PemK is a bacterial growth inhibitor, the toxin of a toxin–antitoxin pair. Here it was the target of a helical minibinder of 81 residues.

Target sequence: MRRGDIVTVVIQGDYGKPRPALVIQSDLFSDHPSITILPITSDRRDGAPLFRLDVEPDAENGLRLPCQIMVDKAQTVRGEKIGDRIGRLTDDQMVAVNQALALWVGLG

Starting binder sequence: SQAAKIKAALEYQQKLQAIRRELEAQADQLTPEEAKRLVLEKAAPAVDEYARKIGRPVARNNVYLMINLQQLQEKIARKNQ

Backbone model:
Amino acid sequence: MRRGDIVTVVIQGDYGKPRPALVIQSDLFSDHPSITILPITSDRRDGAPLFRLDVEPDAENGLRLPCQIMVDKAQTVRGEKIGDRIGRLTDDQMVAVNQALALWVGLG
Amino acid sequence: SQAAKIKAALEYQQKLQAIRRELEAQADQLTPEEAKRLVLEKAAPAVDEYARKIGRPVARNNVYLMINLQQLQEKIARKNQ
């Protein structure tokens, strides 16, 4: 599991349903028992371009619908909450994620 | 106002994305060191404008993080190998 992978995750409050999520934890910490992720939702929301990033489905990312990465909802979950790897973002797509994260956490 | 500061952040992000796209289009004509110099040179006005609009100082080298300069430099190096 590596930064930029899209995985399934069970997040508390989702009634046990696996949801797609983007791994943002540094590969330096890949042996850590917890994983930091950004949830991905098909419930798209307009008017939040700084912290909701649009992602169109493709064969590489494994998504089935147009989705948004929720930069404002970063979560750290235990590794046993992570299910299958369903795809990954390209390095170029991760540039946009990195910019949004920097702004969100006050590094921008 | 807070809305004005959010608008300034959007404009800043968009200007940095455009600068990065411009440099990616020139990757075959650049070294990694030249890319670092050009990023700072082209983005300095955007940083200054952003800092002014949000009412606090922003270090100009913040653009290295915001534009993901290391990834851009690695991309340039691979294309020139």
């Amino acid at each position: 599991m590596r930064r930029g992978d899209i995985v399934t995750v069970v997040i508390q409050g989702d009634y046990g349903k696996p949801r797609p999520a983007l791994v943002i934890q540094s590969d330096l910490f890949s042996d850590h028992p917890s994983i930091t992720i950004l949830p991905i939702t098909s419930d798209r929301r307009d008017g939040a371009p700084l912290f909701r990033l649009d992602v169109e489905p493709d064969a590489e990312n494994g998504l089935r619908l147009p989705c948004q990465i929720m930069v404002d909802k970063a979560q750290t979950v235990r590794g046993e909450k992570i299910g299958d790897r369903i795809g990954r973002l390209t390095d170029d797509q991760m540039v946009a994620v990195n910019q949004a994260l920097a702004l969100w956490v006050g590094l921008g | 106002s807070q809305a004005a500061k959010i608008k300034a952040a959007l404009e800043y992000q968009q200007k940095l994305q455009a600068i990065r796209r411009e440099l990616e289009a020139q990757a075959d004509q650049l070294t990694p060191e030249e890319a670092k110099r050009l990023v700072l040179e082209k983005a300095a006005p955007a940083v200054d404008e952003y800092a002014r609009k949000i009412g606090r100082p922003v270090a100009r080298n913040n653009v290295y993080l915001m534009i993901n300069l290391q990834q851009l430099q690695e991309k340039i190096a691979r294309k020139n190998q």

The site on PemK centered on a helical stretch carrying acidic D91 and D92, polar N98 and Q99, and nonpolar V95, A102 and L103. Loops contributed P49 and L50, as well as G106, L107 and G108 at the end of the chain. The binder approached this surface with helices 1, 3 and 4 and one loop.

Each variant was made from the best design so far, called the parent, and compared with it. All structures and changes in binding described here were computed, and none was measured.

## Variant 1: N62H and Q71I

In the binder, N62 of helix 3 grazed target L107 and G108, while Q71 of helix 4 lay at the edge of target D91, D92 and V95. Replacing them with histidine and isoleucine gave a predicted loss. No reliable bound structure emerged. Isoleucine may have been a poor neighbor for the target's aspartates, but either mutation could have been responsible.

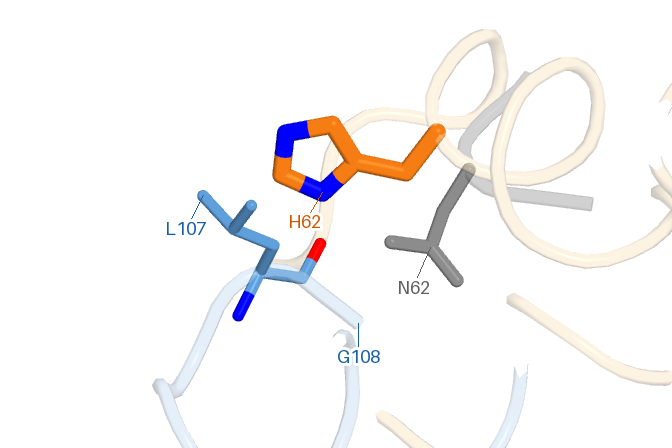
N62H beside target L107 and G108, with the old side chain in gray, the new one in orange and target residues in blue. Dashes in these pictures mark polar contacts in a single prediction; the text counts only contacts that most of the models share.

## Variant 2: R20F and K75Y

Aromatic rings replaced two basic binder residues: R20 of helix 1, which rested against target V95, and K75 of helix 4, which formed a salt bridge with target D92. The variant was predicted to bind more weakly, and its placement was uncertain. Removing positive charge near an acidic patch was a plausible cause, since neither ring could supply a salt bridge.

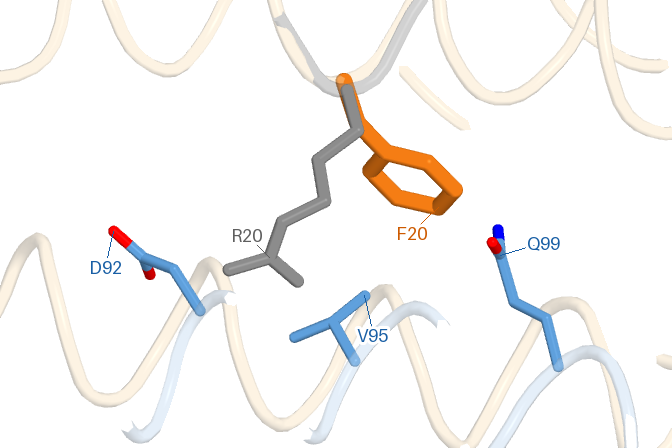
R20F near target D92, V95 and Q99, with the variant superimposed on the parent's pose.

## Variant 3: L65F and Q71M

Binder L65, in helix 3, lay against target A102 and L107. It became phenylalanine, while Q71, at the margin of the target's acidic patch, became methionine. This pair underperformed in silico and yielded no dependable complex. The ring may have been too bulky, or the polar amide may have been missed.

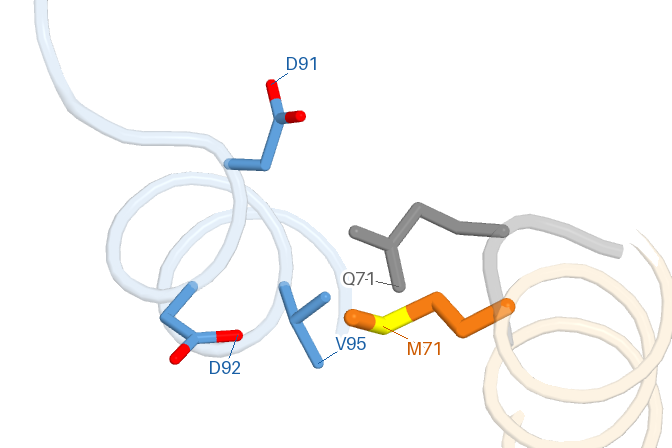
Q71M beside target D91, D92 and V95.

## Variant 4: A9V and L10Y

Two neighbors in binder helix 1 were enlarged. A9 had only brushed target L50, whereas L10 had nestled against both P49 and L50. Weaker binding was predicted, with no clear docking arrangement. The nonpolar target loop may have had little room for the added bulk or little use for a hydroxyl group.

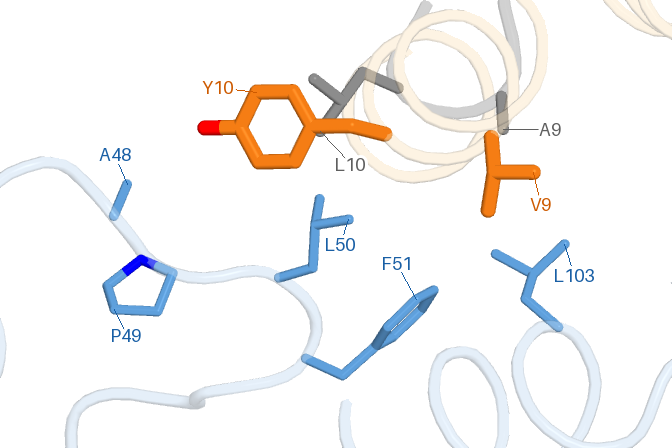
A9V and L10Y near target P49, L50, F51 and L103.

## Variant 5: N68R and K75R

Arginine replaced both N68, a binder loop residue touching target V95, and K75, the salt-bridge partner of target D92. The result was a predicted loss, and the binder could not be placed reliably. Position 75 stayed positive and position 68 became so, which suggested that charge alone was not enough and that side-chain shape also mattered.

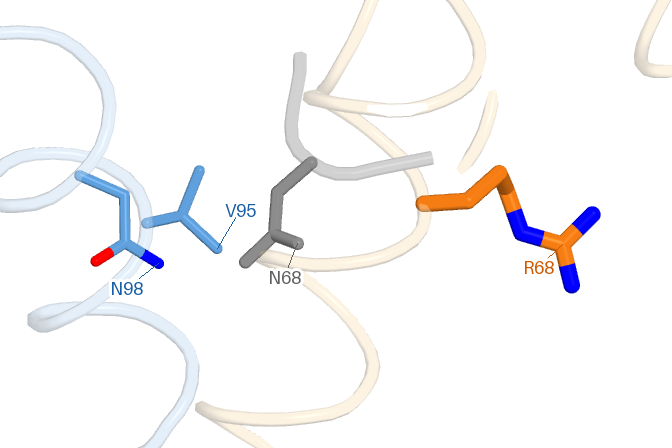
N68R near target V95 and N98, with the variant overlaid on the parent's pose.

## Variant 6: Q17N and L65I

Binder Q17, in helix 1, hydrogen-bonded to target Q99 and was shortened to asparagine. L65, against target A102 and L107, became its isomer isoleucine. The variant was predicted to bind more tightly and became the parent.

N17 kept the bond to Q99, while I65 only skimmed A102 and L107. Elsewhere, binder Q13 gained packing and a hydrogen bond with target Q99, and binder N62 bonded to the backbone of target G108. The two mutations may have let the helices settle more favorably, though their contributions could not be separated.

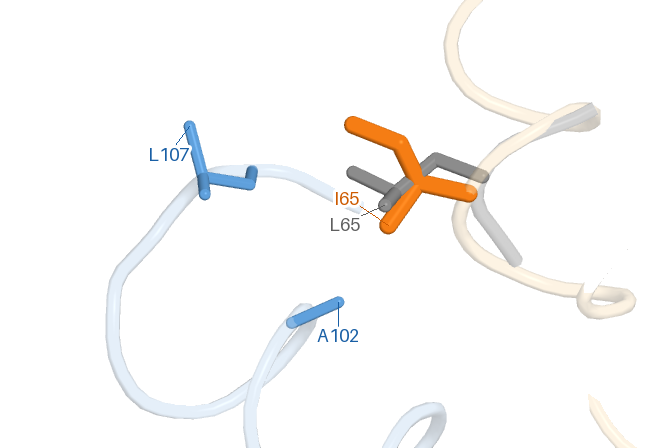
L65I beside target A102 and L107.

## Variant 7: Q13I

In binder helix 1, Q13 now hydrogen-bonded to target Q99 and leaned on Q99 and L103. Changing it to isoleucine produced a large predicted loss. No trustworthy complex was obtained. Isoleucine has no polar side-chain group, so this parent may have depended on the hydrogen bond that was removed.

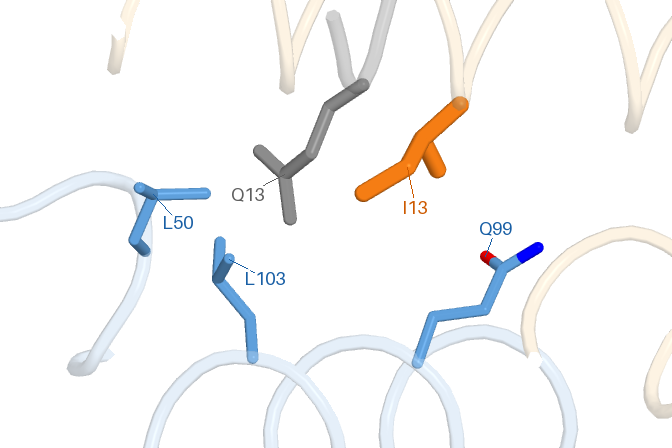
Q13I among target L50, Q99 and L103.

## Variant 8: A3E and V63L

Neither A3 in binder helix 1 nor V63 in helix 3 made lasting contact with the target. With glutamate and leucine in their places, the variant outperformed the parent in silico, and both mutations were carried forward.

The new residues also stayed clear of the target, and binder Q13 lost its hydrogen bond and packing with target Q99. The contacts did not explain the gain. An effect on the binder's own fold was possible, as leucine generally suits a helix better than valine does.

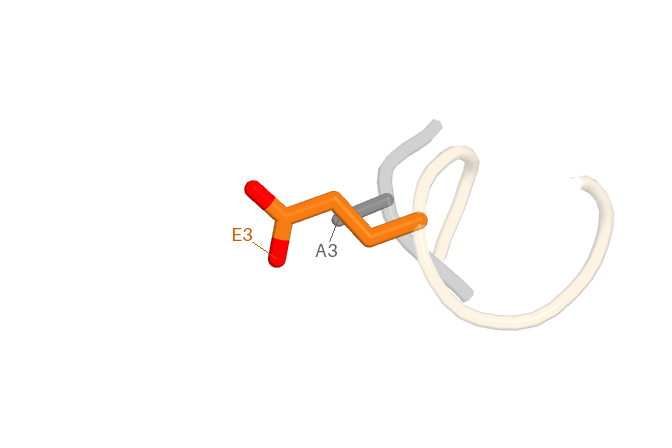
A3E, with no target residue close enough to be drawn.

## Variant 9: L69I and I76V

These conservative mutations altered two residues of binder helix 4 that had no persistent target contact. The variant was predicted to bind much more weakly, and no bound position could be assigned with confidence. Interface contacts offered no explanation, though the mutations may have disturbed packing within the binder.

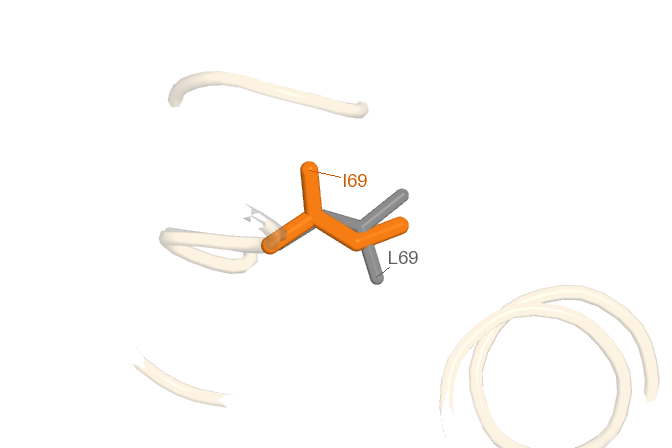
L69I, with no target residue near enough to appear.

## Variant 10: I65L and Q71R

Binder I65, lightly touching target A102 and L107, reverted to leucine. Q71, just reaching target D91 and V95, became arginine. A large predicted loss followed, without a well-defined complex. Arginine might have complemented the nearby aspartates, but any such benefit was apparently outweighed by its bulk or by the reversion.

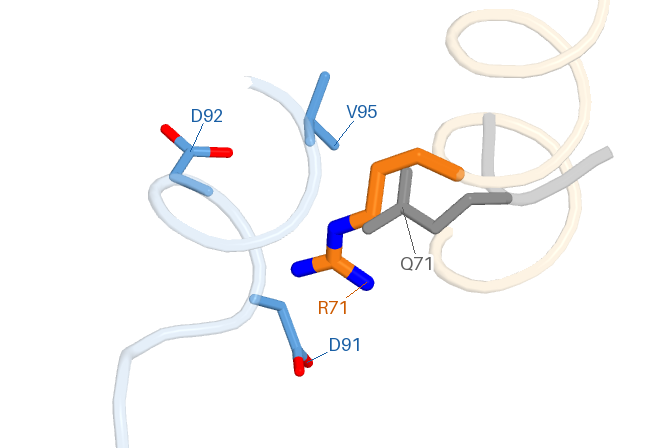
Q71R beside target D91, D92 and V95.

## Variant 11: N17E

Binder N17, hydrogen-bonded to target Q99, was exchanged for the longer, negatively charged glutamate. The variant underperformed in silico. E17 made only glancing contact with Q99, and binder Q13 no longer rested on target L103. A carboxylate can accept hydrogen bonds but cannot ordinarily donate them, so a neutral amide was probably the better partner for Q99.

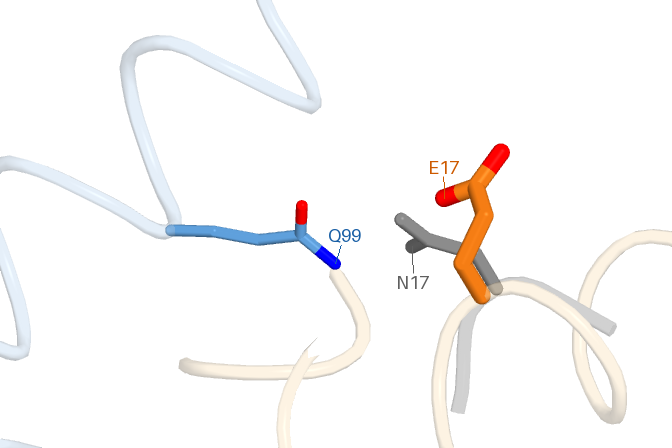
N17E beside target Q99.

## Variant 12: Y50N and Q71R

Y50 of binder helix 2, which grazed target L103, became asparagine, and Q71, near target D91 and V95, again became arginine. Binding was predicted to be far weaker, and the docking was unresolved. Sharing Q71R with variant 10 cast suspicion on the arginine, although removing a large aromatic residue could also have unsettled the binder's fold.

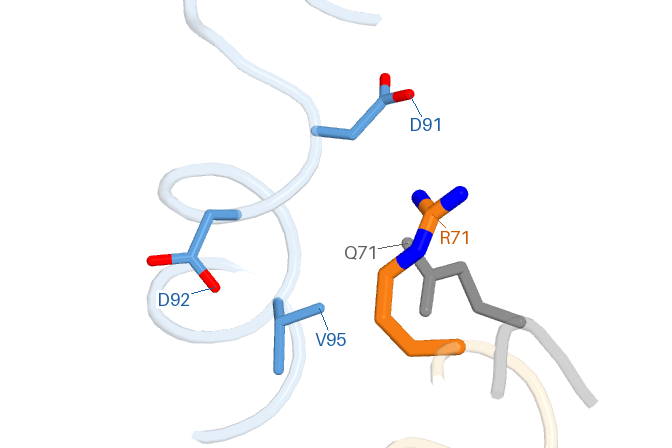
Q71R near target D91, D92 and V95.

## Variant 13: Q13F and N62H

Phenylalanine replaced binder Q13, which lay against target L103. Histidine replaced binder N62, which by now hydrogen-bonded to the backbone of target L107 and fitted against L107 and G108. The predicted loss was large, and no credible complex formed. As in variant 1, histidine may have fitted the target's chain end poorly, but N62H was never tested alone.

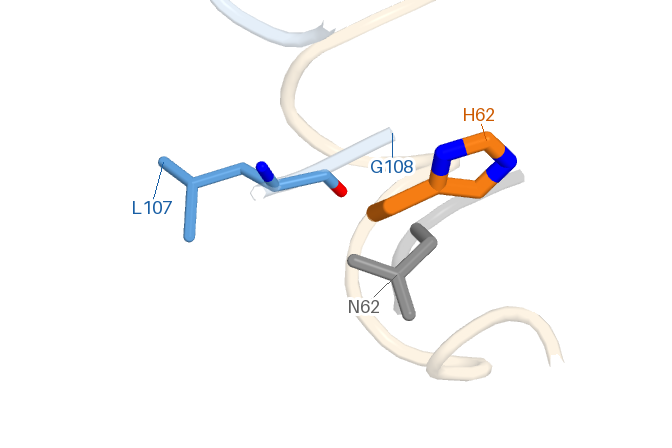
N62H beside target L107 and G108.

## Variant 14: Q13I

The mutation of variant 7 was repeated in a parent that now carried A3E and V63L. Here binder Q13 touched target L103 but had no hydrogen bond to Q99. This time the variant was predicted to bind more tightly, and it became the parent.

I13 packed against target Q99. With no hydrogen bond left to sacrifice, a compact nonpolar side chain may have suited the position better. The same mutation had thus given opposite results in two closely related backgrounds.

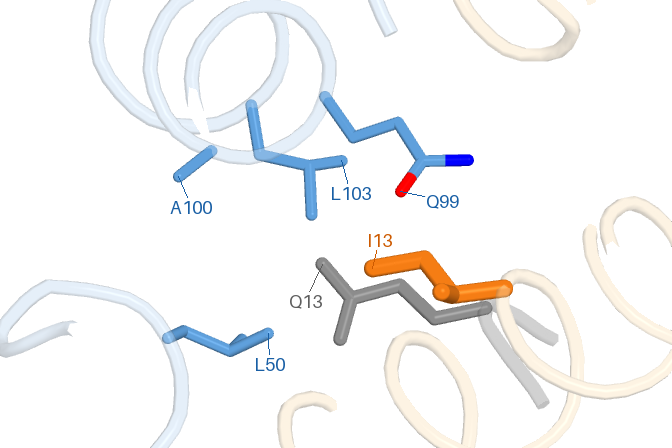
Q13I among target L50, Q99, A100 and L103.

## Variant 15: I13Q and I65L

Two binder positions returned to their starting residues: I13, which rested on target Q99, and I65, which skimmed target A102 and L107. The variant underperformed by a wide margin in silico.

Q13 both touched and hydrogen-bonded to Q99, and L65 packed against L107, so these plausible contacts did not explain the loss. Undoing Q13I alone would have recreated variant 8, from which the predicted gain had been more moderate. That hinted at an additional cost from leucine at position 65.

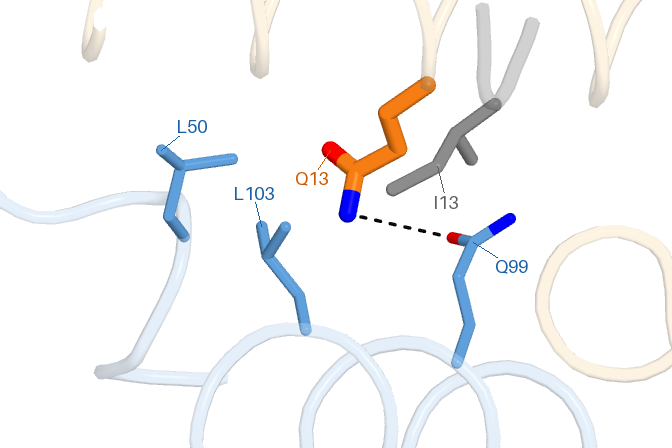
I13Q among target L50, Q99 and L103.

## Variant 16: N17Q and I65W

Binder N17, bonded to target Q99, reverted to glutamine, while I65, at the edge of target A102 and L107, became tryptophan. Much weaker binding was predicted, and the complex was poorly defined. Glutamine had bonded to Q99 in the starting design, so crowding by the large indole ring seemed the likelier cause, though it was not isolated.

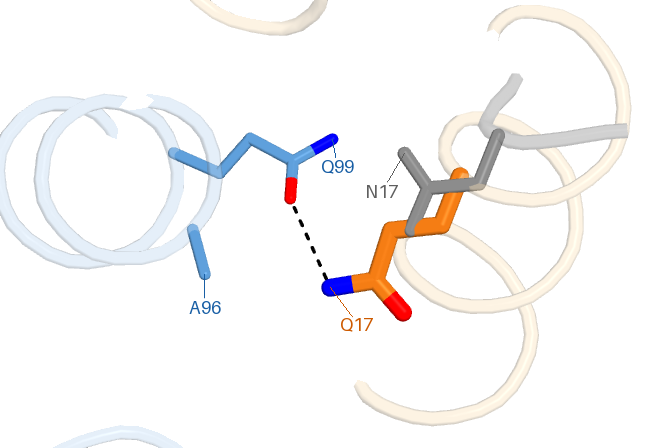
N17Q near target A96 and Q99.

## Variant 17: I6R and E24L

In binder helix 1, I6 lay against target L50, and E24 placed a negative charge close to target D92. Changing them to arginine and leucine gave a predicted gain, and the variant became the parent.

R6 still packed on L50, presumably through its hydrocarbon segment, while L24 made no lasting target contact. Binder A9 now rested on target L50, and binder Q71 hydrogen-bonded to target D92 and packed on V95. Relief of charge repulsion may have let the binder approach the acidic patch, although R6 could also have contributed.

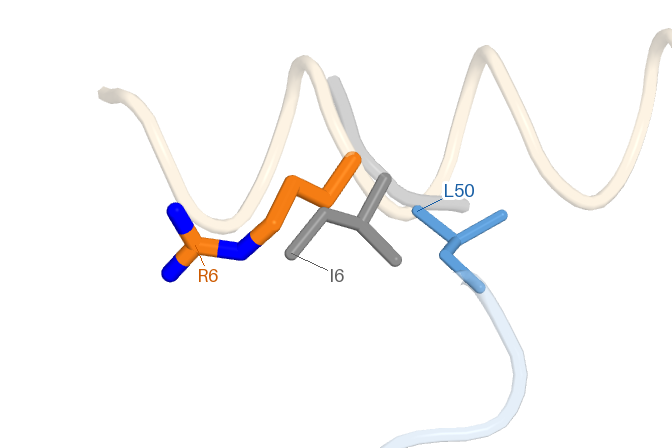
I6R beside target L50.

## Variant 18: M66Y

M66 of binder helix 3 lay against target Q99, L103 and G108, with a backbone hydrogen bond to Q99. With tyrosine in its place, the variant was predicted to bind far more weakly.

Y66 kept the backbone bond and touched target A102, L103, L107 and G108, but no longer packed on Q99. Binder A9 gained contact with target L103, and binder I13 with Q99. Broader contact therefore did not mean better predicted binding. Flexible methionine may have fitted this surface in a way that a rigid ring could not.

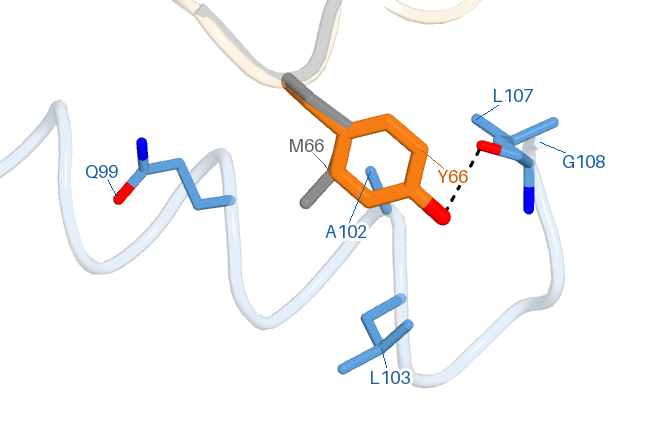
M66Y among target Q99, A102, L103, L107 and G108.

## Variant 19: I13Q and Q71L

Binder I13, now only brushing target L50, Q99 and L103, reverted to glutamine. Binder Q71, bonded to target D92 and resting on V95, became leucine. The outcome was a large predicted loss, with no reliable bound structure. Leucine could not preserve the hydrogen bond to D92, but the reversion at position 13 may have shared the cost.

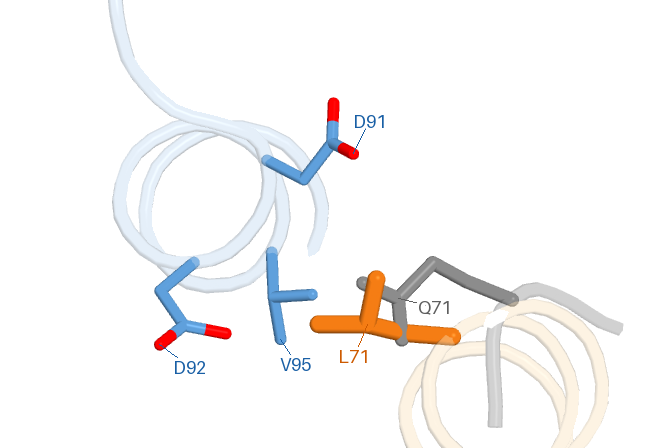
Q71L beside target D91, D92 and V95.

## The final design

Variant 17 was the best design overall, carrying A3E, I6R, Q13I, Q17N, E24L, V63L and L65I. It was predicted to bind much more tightly than the starting design, and its interface was modelled with confidence.

Final binder sequence: SQEAKRKAALEYIQKLNAIRRELLAQADQLTPEEAKRLVLEKAAPAVDEYARKIGRPVARNNLYIMINLQQLQEKIARKNQ

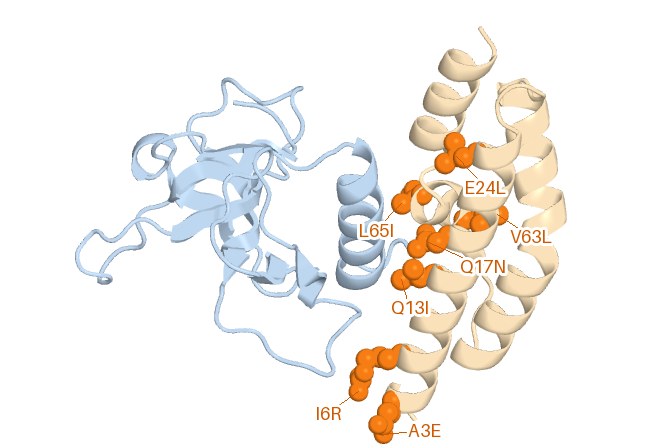
The final complex, with the target in pale blue, the binder in pale orange and the side chains that differ from the start as orange spheres.

## What the predictions favored

Along the target's helix, the predictions favored polar partners placed around a nonpolar center. Target D92 paired with a lysine at binder position 75 and a glutamine at 71, while V95 was covered by binder R20, N68 and Q71. Binder N68 also hydrogen-bonded to target N98 and the backbone of V95. Target Q99 was best served by a neutral amide at binder position 17, and methionine at 66 spanned target Q99, L103 and G108.

At target P49 and L50, the preferred design offered aliphatic surface from binder A9, L10 and the stem of R6. At the target's chain end, it offered hydrogen bonds to the backbone, from binder N62 to L107 and from binder R56 to G108. Isoleucine was favored at binder position 65, and at 13 only in a background where glutamine had lost its bond to target Q99.

The predictions argued against an acidic residue at binder position 17 and, less directly, at 24 near target D92. Every variant that introduced an aromatic ring or replaced Q71 underperformed in silico, although among these mutations only M66Y was tested alone. Even conservative changes away from the interface shifted predicted binding in both directions, so the residues supporting the binder's helices deserved care as well.